The binder covers a patch of a Mycobacterium DNA-binding protein where a proline-rich loop lies alongside several strands, with a short helix and another loop at the edge. The surface mixes aromatic and aliphatic side chains with scattered charges. All structures and binding effects described here are computed, and none has been measured.

Target sequence: MQKALAPEISTWPEENPQLIGSKCASCSAVVFPRQDRCPHCSAGGMSEVKLPRKGTLVAWTTQGFAPGAPYIGPAGKDFVPFGVGLVQLDDVVRVEARLTESDPEKLKWGMDVELTMIPFATDAEGNEIITFAFQPA

Starting binder, a nanobody: EVQLVESGGGLVQPGGSLRLSCAASDYTSLIYSTGWYRQAPGKGREFVAAINVFDDTEYADSVKGRFTISRDNSKNTVYLQMNSLRAEDTAVYYCAAVTRITGLIAYWGQGTQVTVSS

Computed backbone of the complex, before any changes:
């Protein structure tokens, strides 16, 4: 069975999943993930907003080795390298996310990327835990 | 903005016990793993224990069998039960959290003092 790692941050498993953020009624800032207070002006009038699926890669790095403590996850031979990127979703918001591409020679400033859902882990009951990432478009 | 707030520190005799708490505010949906570090005067920060959202745990060798890390899902809180305390456990204890995005520490608490003294 597939389960979301954090079901509150996206519309998955709906078709064509979208990330869910907040828009401030006072200053119009859009942020991700969803939150009750605006980080720009501290007002409490935040409404839910679905974010665009497509964007461009503003910045990136790669993780070729398992992170150390306090991270607890796949390590050694079970570690799968991943990219980390700052993705500009249209002209709305920037989101930090994993990238499915981890080869630094294939990652380029400004490249097009699109939201995808990927396996993150398997829980003790054997369920596949799903999270968001961005893939080359 | 996520804030991590430690509590439960204090003065305790050798062989005694303390329970530290680390409560997270907003943005907890991206936190994947939470851990404790400690820093004695004049020394670097040392890993103590960690727990992830699947309840997998890790401990430094120096605390195995004496300390237990746990979490309460309903309260967004991680606990460190410290038993059989020794003078060398004296330190400021910091909680730290990583997100599933990078696996690197994204948030630190302000620290809570633990003093083990006769």
């Amino acid at each position: 069975m597939q389960k979301a790692l954090a079901p509150e941050i996206s519309t998955w498993p709906e078709e064509n999943p979208q990330l869910i953020g907040s828009k401030c009624a006072s200053c119009s800032a859009v942020v991700f993930p969803r939150q009750d207070r605006c980080p720009h002006c501290s007002a409490g009038g935040m409404s839910e907003v679905k974010l665009p699926r497509k964007g461009t890669l503003v910045a990136w790095t790669t993780q070729g080795f398992a992170p150390g403590a306090p991270y607890i996850g796949p390590a050694g031979k079970d570690f799968v390298p991943f990219g980390v990127g700052l993705v500009q979703l249209d002209d709305v918001v920037r989101v930090e996310a994993r990238l499915t591409e981890s080869d630094p020679e294939k990652l380029k400033w400004g490249m097009d990327v699109e939201l995808t859902m990927i396996p993150f882990a398997t829980d003790a009951e054997g369920n596949e835990i799903i999270t968001f990432a961005f893939q080359p478009a | 903005e996520v804030q991590l707030v430690e509590s439960g520190g204090g003065l305790v005799q050798p062989g005694g016990s303390l329970r530290l708490s680390c409560a997270a505010s907003d943005y907890t949906s991206l936190i994947y793993s939470t851990g404790w570090y400690r820093q004695a005067p004049g020394k670097g920060r040392e890993f103590v224990a960690a727990i992830n959202v699947f309840d997998d745990t890790e401990y430094a060798d120096s605390v195995k069998g004496r300390f237990t890390i746990s979490r309460d899902n309903s309260k967004n809180t991680v606990y460190l039960q410290m038993n059989s305390l020794r003078a060398e456990d004296t330190a400021v204890y910091y909680c730290a959290a990583v997100t599933r995005i990078t696996g690197l520490i994204a948030y630190w608490g302000q620290g809570t003092q633990v003093t083990v003294s006769s």

Numbering runs sequentially along each chain, without an antibody scheme, and residues belong to the binder unless marked as the target's. Each round makes replacements in the template, the best design so far.

## Round 1: Y27M, N52R, I101V

With Y27M, N52R and I101V, the nanobody is a poorer predicted binder and cannot be placed reliably. In the template, Y27 in CDR1 hydrogen-bonds to target Q35, N52 in CDR2 bonds to the backbone of target I72, and I101 in CDR3 rests against target E96, A97 and F132. Disturbing any of these could be responsible.

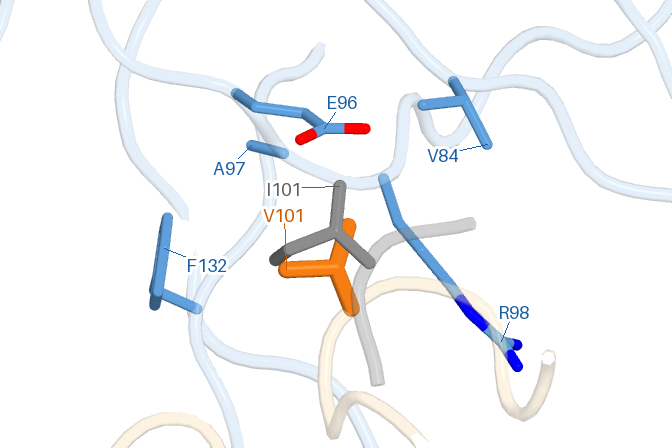
I101V near target A97, R98 and F132, with the old side chain gray, the new one orange and target residues blue. Dashes in these pictures mark polar contacts in a single prediction; some don't hold up in repeat predictions, and the text doesn't count them.

## Round 2: T102I

T102I is predicted to diminish binding sharply, leaving no dependable pose. T102 in CDR3 touches target V84, a seemingly suitable partner for isoleucine, so that contact does not explain the result. Extra bulk or the missing hydroxyl may matter.

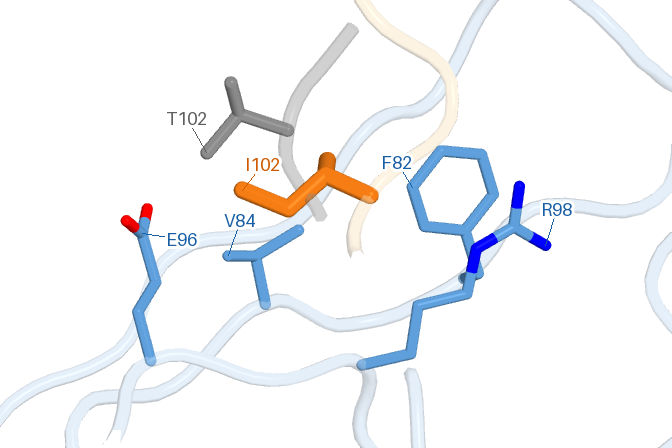
T102I beside target F82, V84 and E96.

## Round 3: G35R, V98Y, I101N

G35R, V98Y and I101N come out far behind in the prediction, with an uncertain pose. G35 grazes target P70, while V98 sits against target P70 and Y71. Larger residues could crowd this loop, and asparagine gives up I101's hydrophobic surface, but the effects cannot be separated.

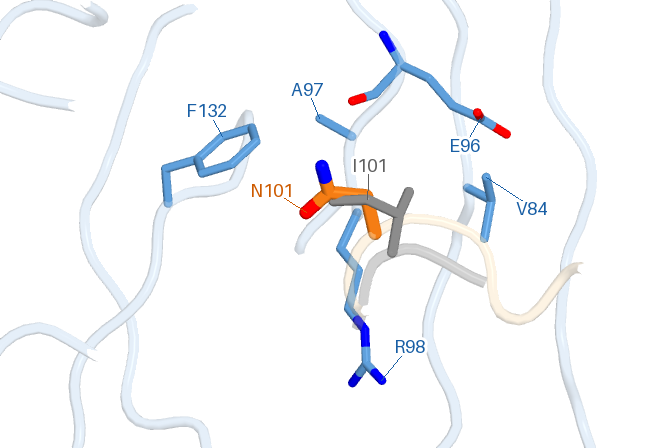
I101N, overlaid on the template's pose, near target A97 and F132.

## Round 4: I105Q

After I105Q, the modelled interaction gets weaker and the placement becomes unreliable. I105 in CDR3 leans on target P70, and a polar amide is probably a poor partner for that nonpolar ring.

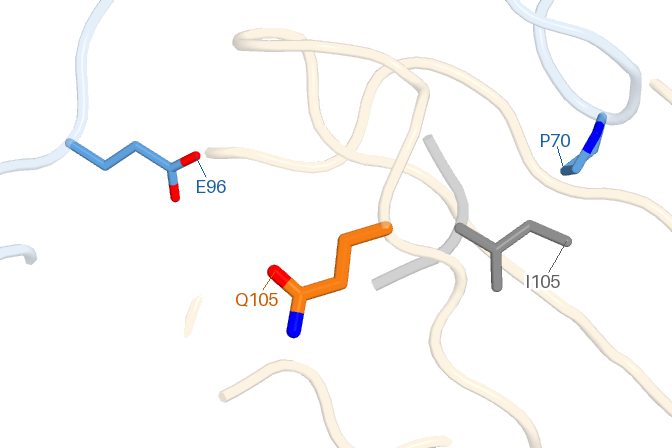
I105Q with target P70 and E96.

## Round 5: E58K

E58K gives a better predicted binder and becomes the template. This CDR2 position touches target I72 before and after, and framework F47 gains contact with target P70. The charge reversal may help, but no new salt bridge appears, and the contacts explain little.

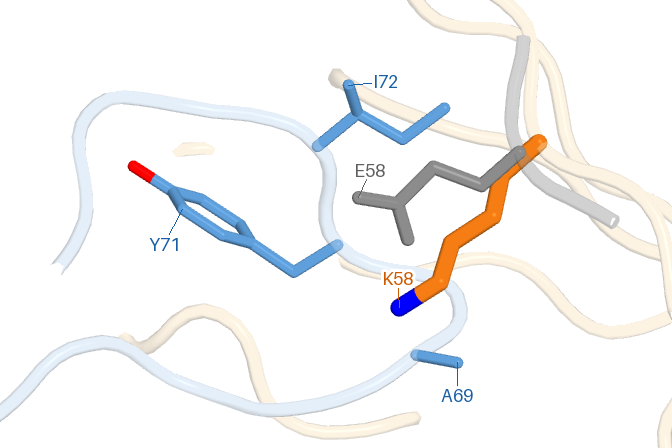
E58K near target A69, Y71 and I72.

## Round 6: Y27W, F54Y

Together, Y27W and F54Y greatly diminish predicted binding, and no trustworthy pose emerges. Y27 lies along target R34 and Q35, and F54 in CDR2 nestles among target L5, F120, A121 and I129. Either the larger ring at 27 or a hydroxyl in that hydrophobic patch could fit badly.

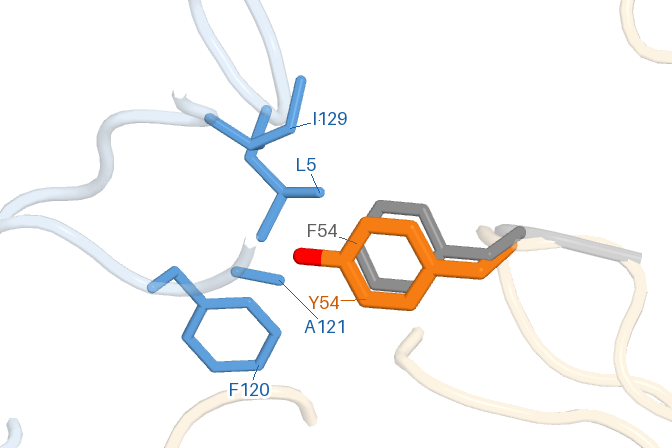
F54Y, overlaid on the template's pose, among target L5, F120, A121 and I129.

## Round 7: T99S, G103L

The CDR3 pair T99S and G103L is predicted to boost binding, and both carry forward. Position 99 has no consistent target contact either way. Where G103 only skims the target's proline-rich loop, L103 reaches target F82, R98 and F120. Covering those aromatic rings is the likely benefit, though leucine is not tested alone. R100 also gains a hydrogen bond to the backbone of target L5, while S29 and L30 lose some contacts.

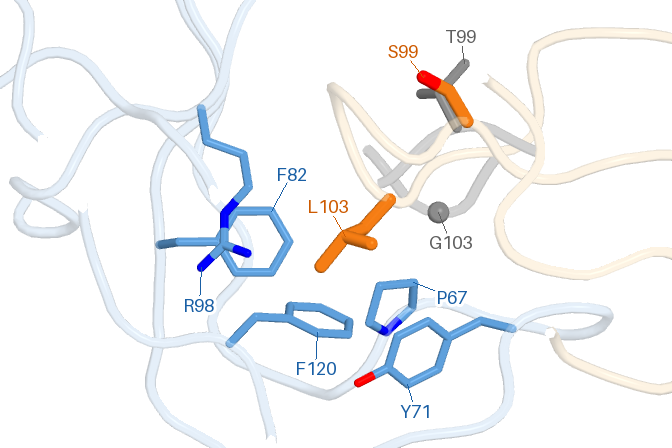
G103L and T99S, with target F82, R98 and F120.

## Round 8: F54L, I101L, L104G

F54L, I101L and L104G make a much poorer predicted binder. L54 only brushes the patch that F54 covers. L101 trades target I9, F32, A97 and F132 for E96, and G104 largely gives up target P67 and V84. Hydrophobic contact thins at every replaced position, which plausibly explains the drop.

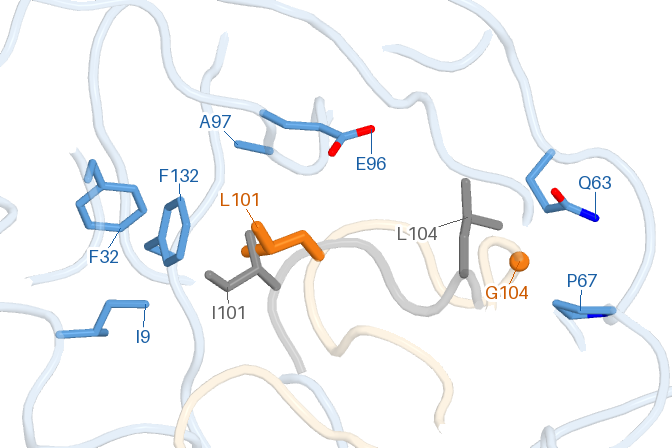
I101L and L104G, with target F32, P67, E96 and F132.

## Round 9: D56E, R100V, I105L

D56E, R100V and I105L come out ahead in the prediction and enter the template. Position 56 stays marginal to target I72. V100 keeps nonpolar contact with target L5 but loses arginine's hydrogen bond, and L105 still meets target P70. Elsewhere, Y27 gains target D36 and I101 gains target P33. No single replacement can take the credit.

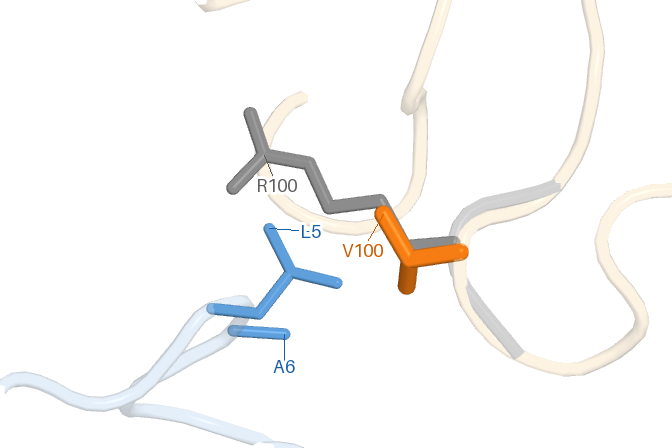
R100V beside target L5 and A6.

## Round 10: N52W, A96V, A97V

The modelled interaction gets much weaker with N52W, A96V and A97V. W52 retains the backbone bond to target I72 and adds contact with target Y71, while both valines meet target P70 much as the alanines do. However, Y27 loses target R34 and Q35, so the added bulk may unseat CDR1.

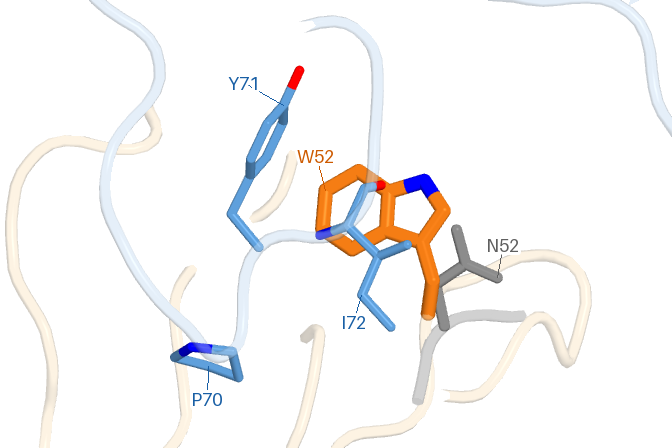
N52W beside target P70, Y71 and I72.

## Round 11: Y32L, G35I, N52F

Y32L, G35I and N52F are predicted to diminish binding severely, and the pose is unresolved. Y32 and N52 both hydrogen-bond to the backbone of target I72, which the new side chains cannot do. Isoleucine also adds bulk near target P70, so several causes are possible.

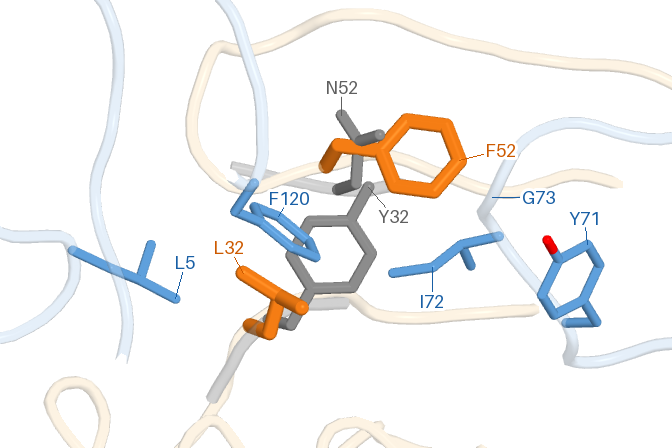
Y32L and N52F near target Y71, I72 and F120.

## Round 12: S29Y

S29Y falls behind in the prediction. S29 in CDR1 hydrogen-bonds to target E8, whereas tyrosine finds no stable partner. The binder shifts and Y27 loses target D36, suggesting that the small hydroxyl side chain helps position this loop.

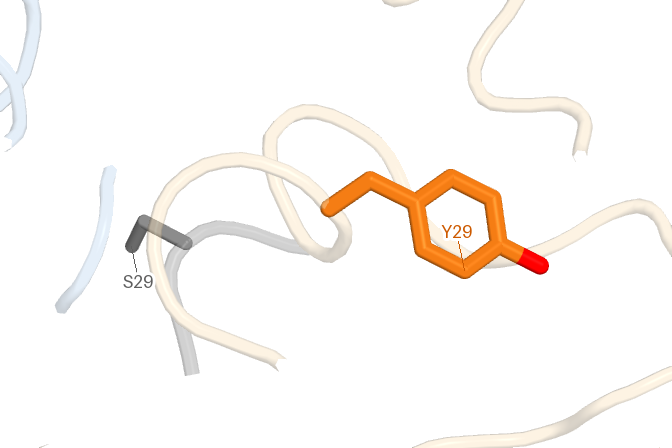
S29Y, with the old binder overlaid on the new pose and no target residue close enough to draw.

## Round 13: Y32F

Y32F is a poorer predicted binder. The ring still lies against target Y71, I72 and F120, but the hydrogen bond to the backbone of target I72 disappears. Since only the hydroxyl is removed, this is good evidence that the bond contributes.

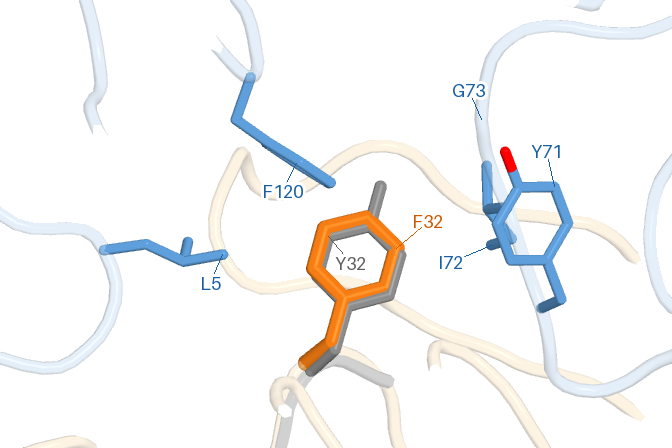
Y32F among target Y71, I72 and F120.

## Round 14: Y32F, G35E, L104Q

Combining Y32F, G35E and L104Q makes the modelled interaction far weaker. F32 again lacks the hydrogen bond, E35 finds no lasting partner, and Q104 keeps contact with target P67. The pose shifts, separating Y27 from target D36 and S29 from target E8. The drop exceeds that of Y32F alone, implicating one or both companions.

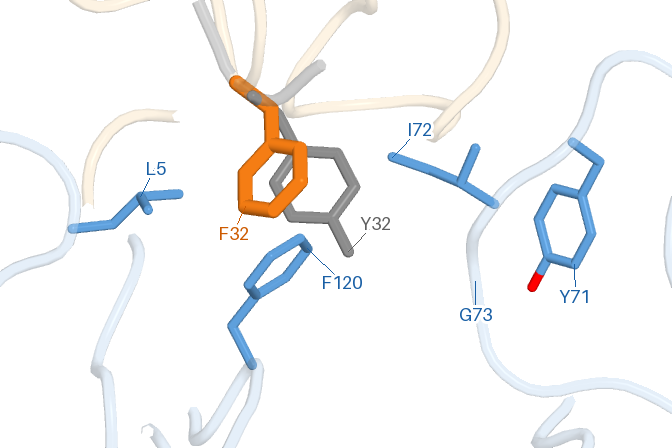
Y32F with target L5, Y71, I72 and F120.

## Round 15: S29Y, I101M

S29Y with I101M lands far behind in the prediction. Y29 again loses target E8, and the pose moves. M101 keeps target F132 but exchanges target F32, P33 and A97 for R98 and T131, gaining a backbone hydrogen bond. S29Y alone costs less, so flexible methionine probably fits worse than branched isoleucine here.

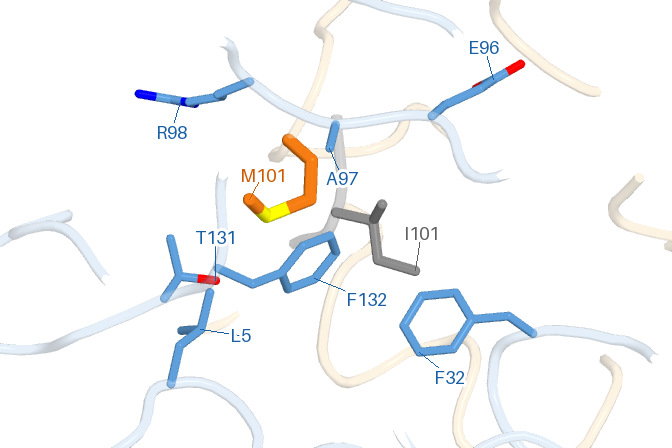
I101M near target F32, R98, T131 and F132.

## Round 16: Y27D, L30I, F54L

Y27D, L30I and F54L diminish predicted binding. D27 gives up tyrosine's contacts with target R34, Q35 and D36, hydrogen bonds included, and puts a negative charge near target E8. I30 still touches target P33, while L54 again makes only glancing contact. Positions 27 and 54 are the likelier causes.

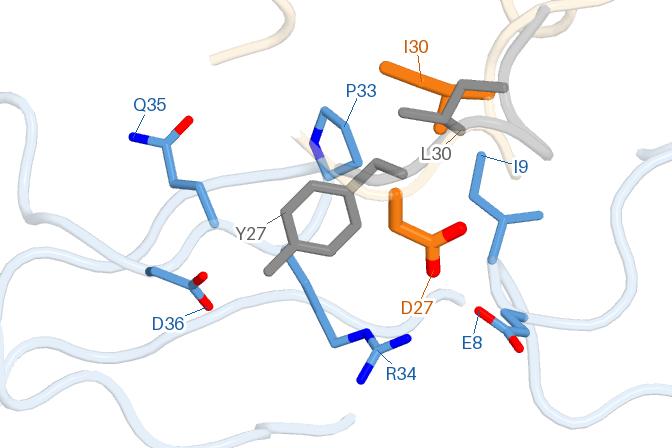
Y27D and L30I, with target E8, P33, Q35 and D36.

## Round 17: S33R, A50S

S33R and A50S yield a far poorer predicted binder with no credible pose. S33 hydrogen-bonds to the backbone of target P70, and A50 fits against target P70 and I72. Arginine may be too long there, or serine too polar.

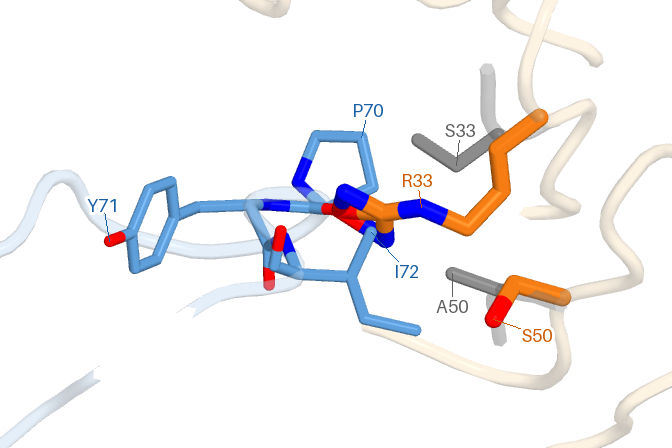
S33R and A50S beside target P70, Y71 and I72.

## What the predictions favor

The best design is the round 9 template, carrying D56E, E58K, T99S, R100V, G103L and I105L. It is a far better predicted binder than the start, with a confidently modelled interface.

Final sequence: EVQLVESGGGLVQPGGSLRLSCAASDYTSLIYSTGWYRQAPGKGREFVAAINVFDETKYADSVKGRFTISRDNSKNTVYLQMNSLRAEDTAVYYCAAVSVITLLLAYWGQGTQVTVSS

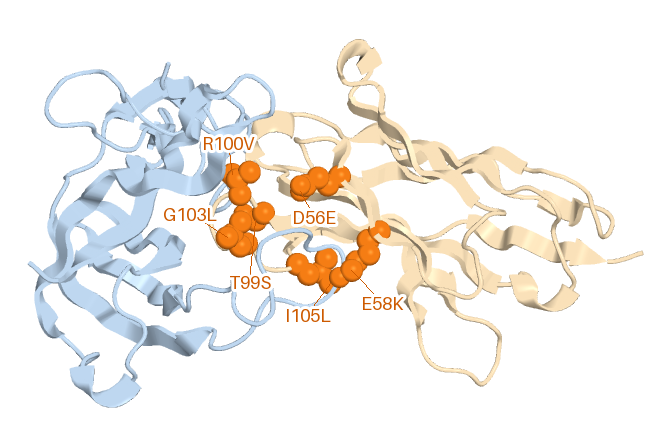
The final complex, with the target pale blue, the binder pale orange and side chains that differ from the start as orange spheres.

The predictions favor a close grip on the target's A69 to I72 loop. Y32, S33, Y37 and N52 hydrogen-bond to its backbone, while A50, V98 and L105 supply nonpolar contact. Lysine outperforms glutamate at 58, for unclear reasons.

Beside that loop, the models favor well-fitted hydrophobic side chains: F54 against target F120 and I129, I101 against target F32 and F132, and L103 against target F82 and F120. At the edge, Y27 and S29 offer hydrogen bonds to the acidic target residues D36 and E8.

The clearest things to avoid, each tested alone, are removing the Y32 hydroxyl, tyrosine at 29, isoleucine at 102 and glutamine at 105. The predictions also disfavor enlarging G35 or N52, replacing Y27 or I101, and shrinking F54, although that evidence comes only from combined replacements.